# A nanobody against a putative XRE family regulator

The target is a putative XRE family transcriptional regulator from Termititenax aidoneus.

Target sequence: MSRSERVKEEFGLKYDAKDIGAYIHKLRIAQKMSQYQLARCSGIGESVLMHTEKGSREPRLNTLLKIIDGLDMLPAEFWAEFN

Starting nanobody, numbered sequentially: QVQLQESGGGLVQPGGSLRLSCAASGSISSTYTMGWYRQAPGKQREPVAISGSRRLINYAEPVKGRFTISRDNAQNKVYLQMNSLKPEDTAVYYCWLLQLLTITESWGQGTQVTVSS

This is the structural model for those sequences.
Amino acid sequence: MSRSERVKEEFGLKYDAKDIGAYIHKLRIAQKMSQYQLARCSGIGESVLMHTEKGSREPRLNTLLKIIDGLDMLPAEFWAEFN
Amino acid sequence: QVQLQESGGGLVQPGGSLRLSCAASGSISSTYTMGWYRQAPGKQREPVAISGSRRLINYAEPVKGRFTISRDNAQNKVYLQMNSLKPEDTAVYYCWLLQLLTITESWGQGTQVTVSS
């Protein structure tokens, strides 16, 4: 059982940082962006983006908002996946 | 359904210019990215230039400085200005659209660009 699965079970969460990171990765790849390009578009460090995509670090809210903006999306569009 | 119609391809001498256009029609209900791919004979289709609706612009390295992508969001059109054309640019150029909400790709039928002396 992964750390993500343990957190979901212990706290009753439907989604966690790993699910959000995986979706960011999927959107970035779909738009043919490198991690470097998305980090620059988002105004964040490349390492911060890498750990966010892996789900190995829980990003602050403002970091998530910056990534969504860097993906050229509105927040409502991004969060529609997570209902 | 989204339909993409390319135009502007043709035969041009090295060093020449062409301008490709693509019009998107149909149901476009979310933020989308548009762009151009190309496929030379015997090669895989590859991205050339991509434009998001706001700020994202990305070019393949071989075309940087020579090609310029632009969008008319009001008419759902994308353009590719191709300058200083080389024989290596010879390919079928495909319009591409990605709807971000559903991560759904749409493709045009392609337009031939031939650069030959």
């Amino acid at each position: 059982m992964s750390r993500s699965e343990r957190v979901k079970e212990e706290f009753g969460l439907k989604y966690d940082a790993k699910d959000i990171g995986a979706y960011i990765h999927k959107l970035r790849i779909a738009q043919k962006m490198s991690q470097y390009q998305l980090a620059r578009c988002s105004g964040i460090g490349e390492s911060v983006l890498m750990h966010t995509e892996k789900g190995s670090r829980e990003p602050r809210l403002n970091t998530l908002l910056k990534i969504i903006d860097g993906l050229d999306m509105l927040p409502a569009e991004f969060w529609a996946e997570f209902n | 359904q989204v339909q993409l119609q390319e135009s502007g391809g043709g035969l041009v001498q090295p060093g020449g210019s062409l301008r490709l256009s693509c019009a998107a029609s149909g149901s476009i209900s979310s933020t989308y990215t548009m762009g151009w791919y190309r496929q030379a004979p015997g090669k895989q289709r590859e991205p050339v230039a991509i434009s998001g609706s706001r700020r994202l612009i990305n070019y393949a390295e071989p075309v940087k400085g020579r090609f310029t992508i632009s969008r008319d969001n009001a008419q759902n059109k994308v353009y590719l200005q191709m300058n200083s054309l080389k024989p290596e640019d010879t390919a079928v150029y495909y319009c591409w659209l990605l709807q971000l909400l559903t991560i759904t790709e749409s493709w045009g039928q392609g337009t031939q660009v031939t650069v030959s002396s």

All structures and binding effects here are computed and still await experimental testing.

## CDR2 and CDR3 around the target's D72 and M73

Q: In CDR2, S53 and R54 make backbone hydrogen bonds to the target's D72, and R54 forms a salt bridge with its D69. After S53P and R54H, does the binder bind more or less avidly?

A: More avidly, the prediction says, and both replacements are kept. P53 packs on the target's D72, while H54 gives up D69 but touches D72, M73 and L74 and hydrogen-bonds to E77. The binder's L56 adds a backbone bond to D72. This broader fit may outweigh the lost salt bridge.

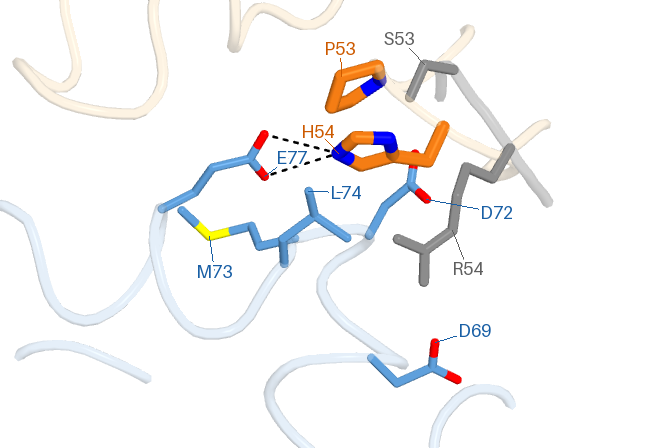
R54H and S53P near the target's D69, D72, L74 and E77, with old side chains gray, new ones orange and target residues blue. Only one of the repeated predictions is pictured each time, with dashes for its possible hydrogen bonds; a bond that most other predictions lack is treated as absent in the text.

Q: L100 in CDR3 rests against the target's Q31 and M73. Would L100M be a step backward?

A: No, more like standing still in the model, so leucine stays. Methionine, similarly hydrophobic, touches the same two residues.

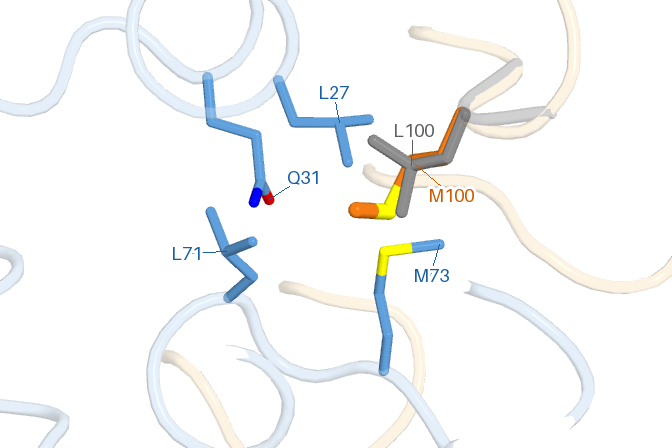
L100M beside the target's Q31 and M73.

Q: G52 in CDR2 grazes the target's D72, R55 binds its D69 and D72, and L100 contacts its Q31 and M73. Is the G52F, R55Q, L100S mutant better, worse or tied?

A: Far worse by prediction, with no reliable binding pose. Added bulk, lost charge or lost hydrophobic contact could each be responsible.

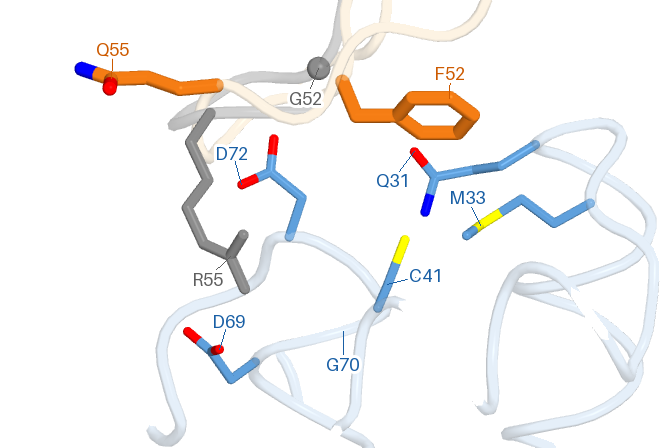
G52F and R55Q laid onto the earlier pose, near the target's D69 and D72.

## The target's E77 and the neighboring loop

Q: T31 in CDR1 touches and hydrogen-bonds to the target's E77. Is this binder improved by T31R?

A: It appears not; predicted binding worsens. R31 reaches the target's L74 and forms a salt bridge with E77, but the binder's H54 loses its bond to E77. The arginine may be competing for that carboxylate.

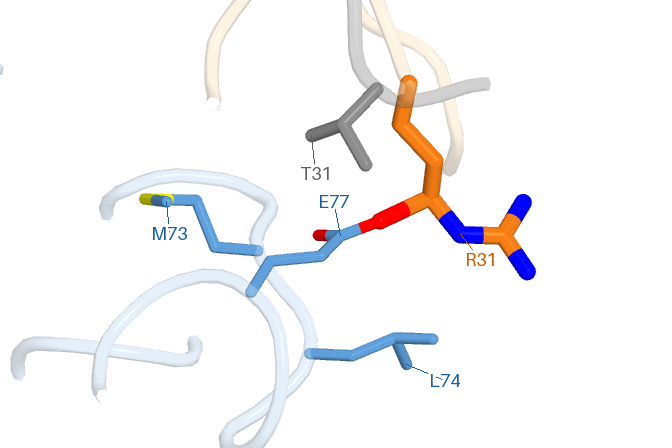
T31R beside the target's L74 and E77.

Q: H54 spans the target's D72, M73, L74 and E77, and L56 in CDR2 contacts its D72. Can I order H54R with L56R without worrying about losing binding?

A: No, the model expects a drop. R54 forms a salt bridge with the target's E77 but stops packing on D72 and M73, while R56 gains Q31 and M33. Histidine's close fit may matter more than the charge pair, though the replacements are not separated.

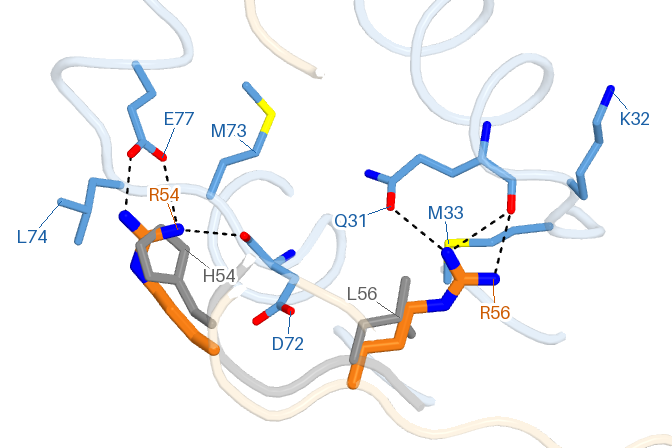
H54R and L56R among the target's Q31, M33, D72 and E77.

Q: R55 pairs with the target's D69, L56 contacts its D72, and L100 its Q31 and M73. Would ordering R55K, L56R and L100M give me a better binder?

A: Yes, a better one as computed, and this becomes the best design so far. K55 preserves the salt bridge, and R56 adds a hydrogen bond to the target's Q31 and packing on M33. The binder's T33 and M100 both lose Q31. Arginine's reach plausibly helps, but no replacement can take sole credit.

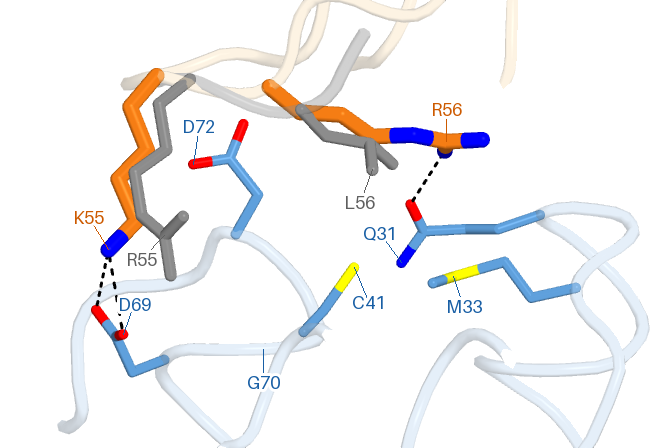
L56R and R55K near the target's Q31, M33, D69 and D72.

## Across the three CDRs

Q: E105 in CDR3 forms a salt bridge with the target's K32. After E105D, is binding more or less avid?

A: Apparently neither; predicted binding is about unchanged, and glutamate stays. The shorter aspartate hardly reaches K32, suggesting that this bridge contributes little.

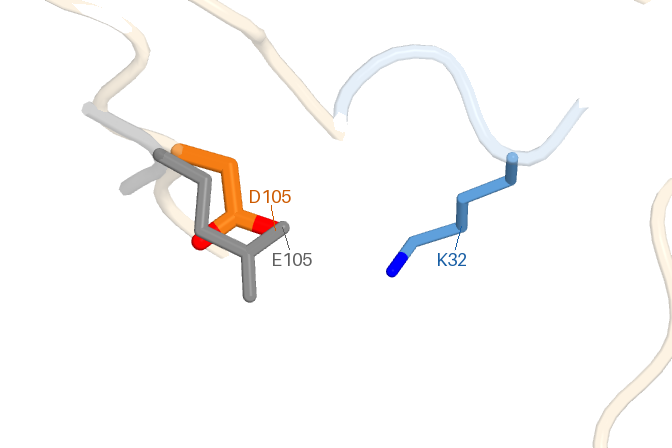
E105D beside the target's K32.

Q: T31 hydrogen-bonds to the target's E77, and P53 sits against its D72. Would T31S with P53R be a step backward?

A: Yes, modelled binding worsens greatly. S31 touches E77 without the hydrogen bond, and R53 trades packing on D72 for a backbone bond. Losing proline's rigidity may loosen CDR2, but either replacement could be at fault.

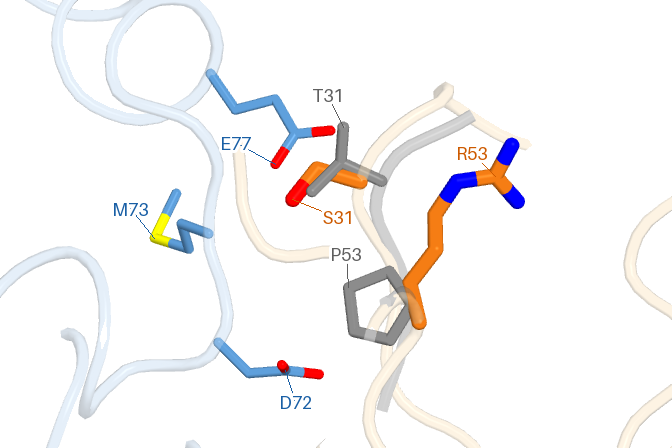
T31S and P53R near the target's D72 and E77.

Q: H54 lies across the target's D72, M73, L74 and E77, and M100 touches its M73. Which tag fits H54W with M100W: better, worse or tie?

A: Worse, and by a wide predicted margin. No credible pose emerges, perhaps because one or both tryptophans are too large.

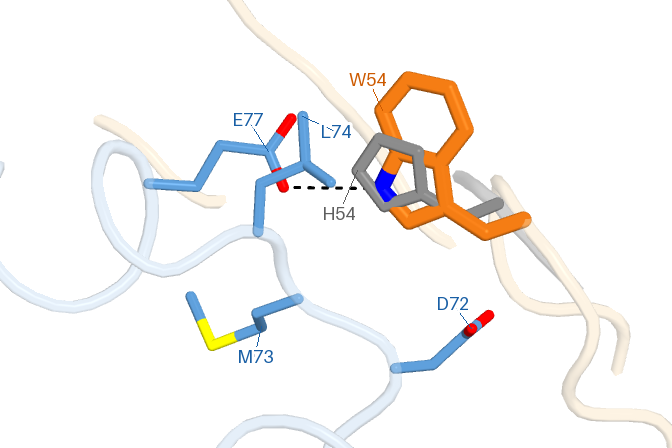
H54W near the target's D72, M73, L74 and E77.

Q: L98 in CDR3 lies against the target's helix at A30 and Q31. Is the binder improved by L98H?

A: It appears not; computed binding weakens. Histidine touches the same residues, so the contacts offer no explanation, though a polar ring may suit this surface less well.

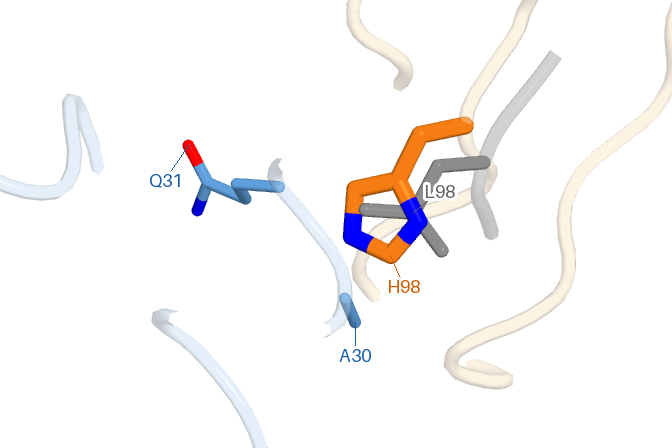
L98H beside the target's A30 and Q31.

Q: R56 engages the target's Q31, M33 and D72. In CDR3, L101 touches the target's E77, and I103 its Y23, K26 and L27. Can I order R56N, L101Y and I103V without risking binding?

A: No, binding is predicted to fall. N56 bonds to the target's G70 backbone but loses Q31 and M33, Y101 adds A80 and E81, and V103 keeps only K26. The shorter reach at 56 is one possible cause.

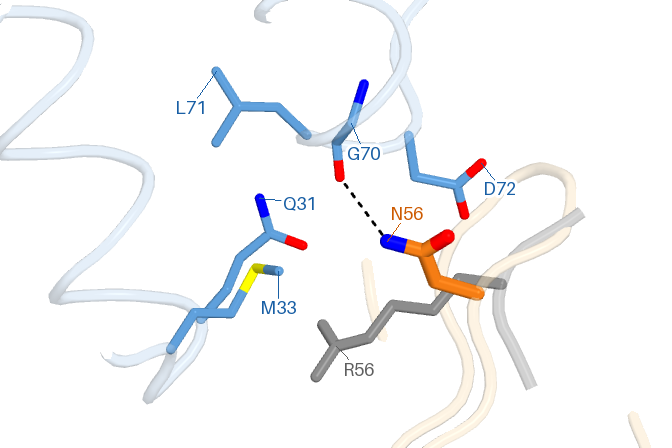
R56N near the target's Q31, M33, G70 and D72.

Q: G52 only brushes the target's D72. Would ordering G52S give me a better binder?

A: No, a worse one according to the model. Serine packs on D72, and the binder's R56 and M100 gain contacts too. The loss may instead reflect tight space or a backbone shape that favors glycine.

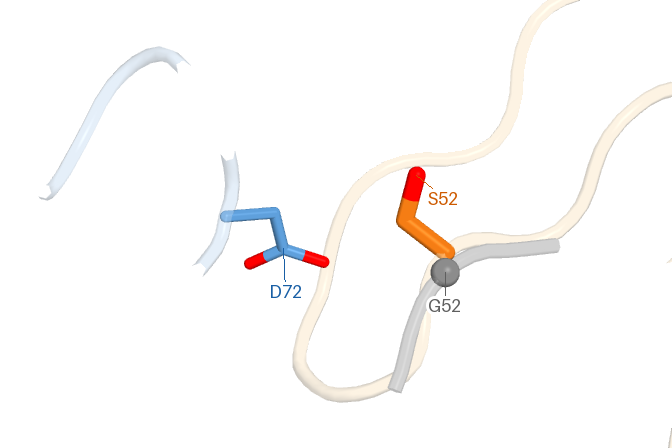
G52S beside the target's D72.

Q: G52 skims the target's D72, R56 contacts its Q31, M33 and D72, and L101 its E77. After G52A, R56E and L101A, is binding more or less avid?

A: Far less avid, the calculation suggests, with no dependable pose. Glutamate near the target's acidic D72 could be repelled, although both alanines are also suspects.

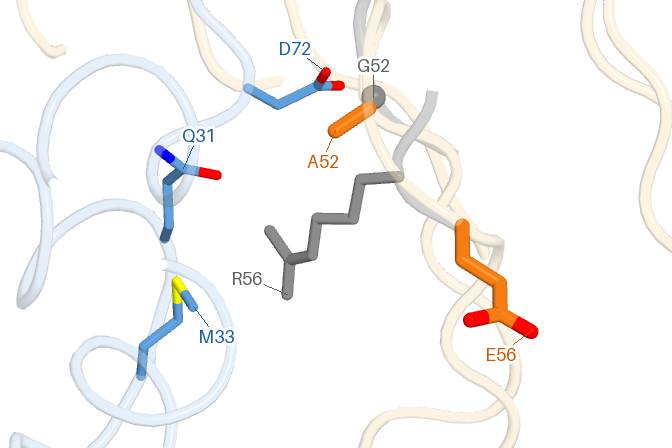
R56E and G52A laid onto the earlier pose, near the target's Q31, M33 and D72.

## CDR3 and its neighbors

Q: L98 covers the target's A30 and Q31. Would L98P be a step backward?

A: Yes, a large one in the prediction. Proline scarcely touches A30, and the target's L27 shifts from the binder's I103 to M100. Proline may both remove packing and distort the base of CDR3.

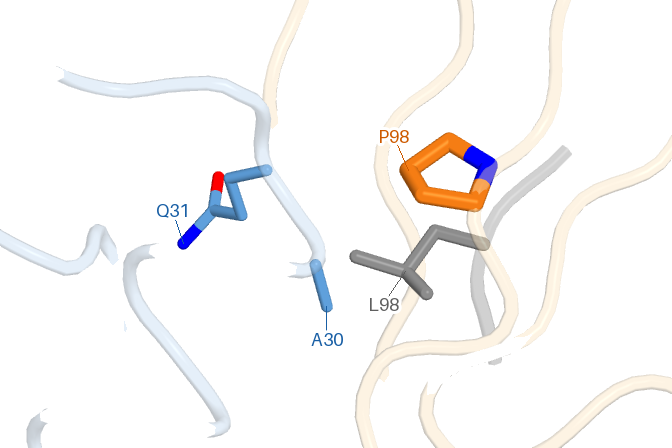
L98P near the target's A30 and Q31.

Q: I103 packs against the target's helix at Y23, K26 and L27. Is the I103G mutant better, worse or tied?

A: Better, as modelled, and it becomes the best design so far. G103 makes a backbone hydrogen bond to the target's K32, L98 moves from A30 to K32, M100 regains Q31, and R56 bonds to the G70 backbone. The binder's T31 loses its hydrogen bond and E105 its salt bridge. Glycine probably lets CDR3 settle into a more favorable position.

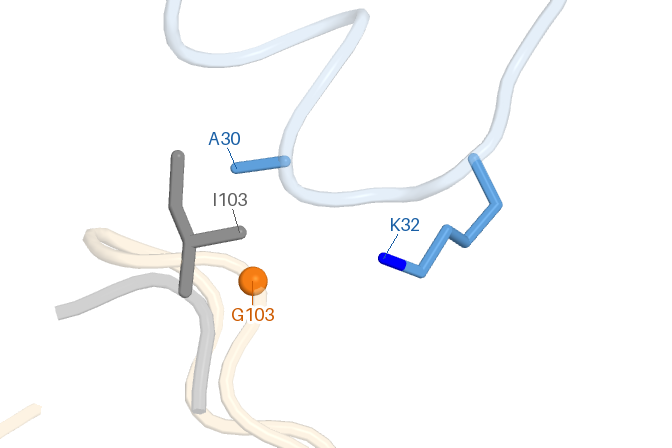
I103G near the target's A30 and K32, with the old binder laid onto the new pose.

Q: T104 in CDR3 has no lasting contact with the target. Is the binder improved by T104R?

A: It appears not; predicted binding barely changes, and threonine stays. Arginine finds no steady partner either.

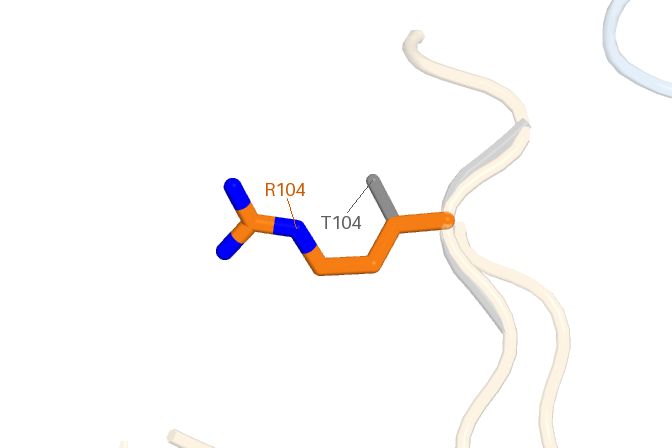
T104R, with no target residue close enough to draw.

Q: T31 touches the target's E77, R56 engages its Q31, M33, G70 and D72, and G103 bonds to its K32. Can I order T31E, R56K and G103D without fear of losing binding?

A: No, a steep drop is predicted, and no trustworthy pose remains. E31 could repel the target's E77, lysine offers fewer hydrogen bonds than arginine, and aspartate restricts the backbone at 103. Their effects cannot be separated.

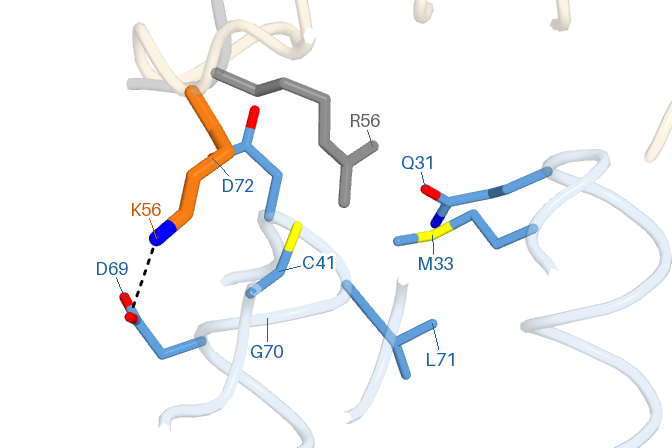
R56K near the target's Q31, M33, G70 and D72.

## What the target wants

The best design overall carries S53P, R54H, R55K, L56R, L100M and I103G. It is predicted to bind far better than the starting nanobody, with a confidently modelled interface.

Final sequence: QVQLQESGGGLVQPGGSLRLSCAASGSISSTYTMGWYRQAPGKQREPVAISGPHKRINYAEPVKGRFTISRDNAQNKVYLQMNSLKPEDTAVYYCWLLQMLTGTESWGQGTQVTVSS

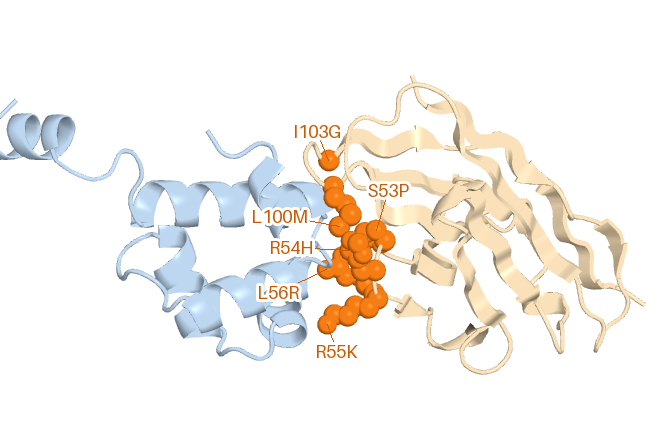
The final complex, with the target pale blue, the binder pale orange and side chains that differ from the start as orange spheres.

The predictions favor a CDR2 that grips the target's D72 through backbone hydrogen bonds. Around that anchor they favor glycine at 52, proline at 53, histidine at 54 reaching the target's E77, a positive side chain at 55 for its D69, and arginine at 56 spanning its Q31, M33 and G70. Support for positions 53 to 56 comes only from combined replacements.

Elsewhere, they favor threonine at 31, leucine at 98 against the target's Q31 and K32, leucine or methionine at 100 against its M73, and glycine at 103 for a backbone bond to its K32. L101, retained throughout, finishes against the target's L27, M73 and E81. Positions 104 and 105 each tolerate the one replacement tried.

The predictions argue against a side chain at 52, arginine at 31, and histidine or proline at 98. Less certainly, they discourage tryptophans at 54 and 100 and acidic residues facing the target's D72 or E77. An extra contact or salt bridge does not by itself mean better predicted binding.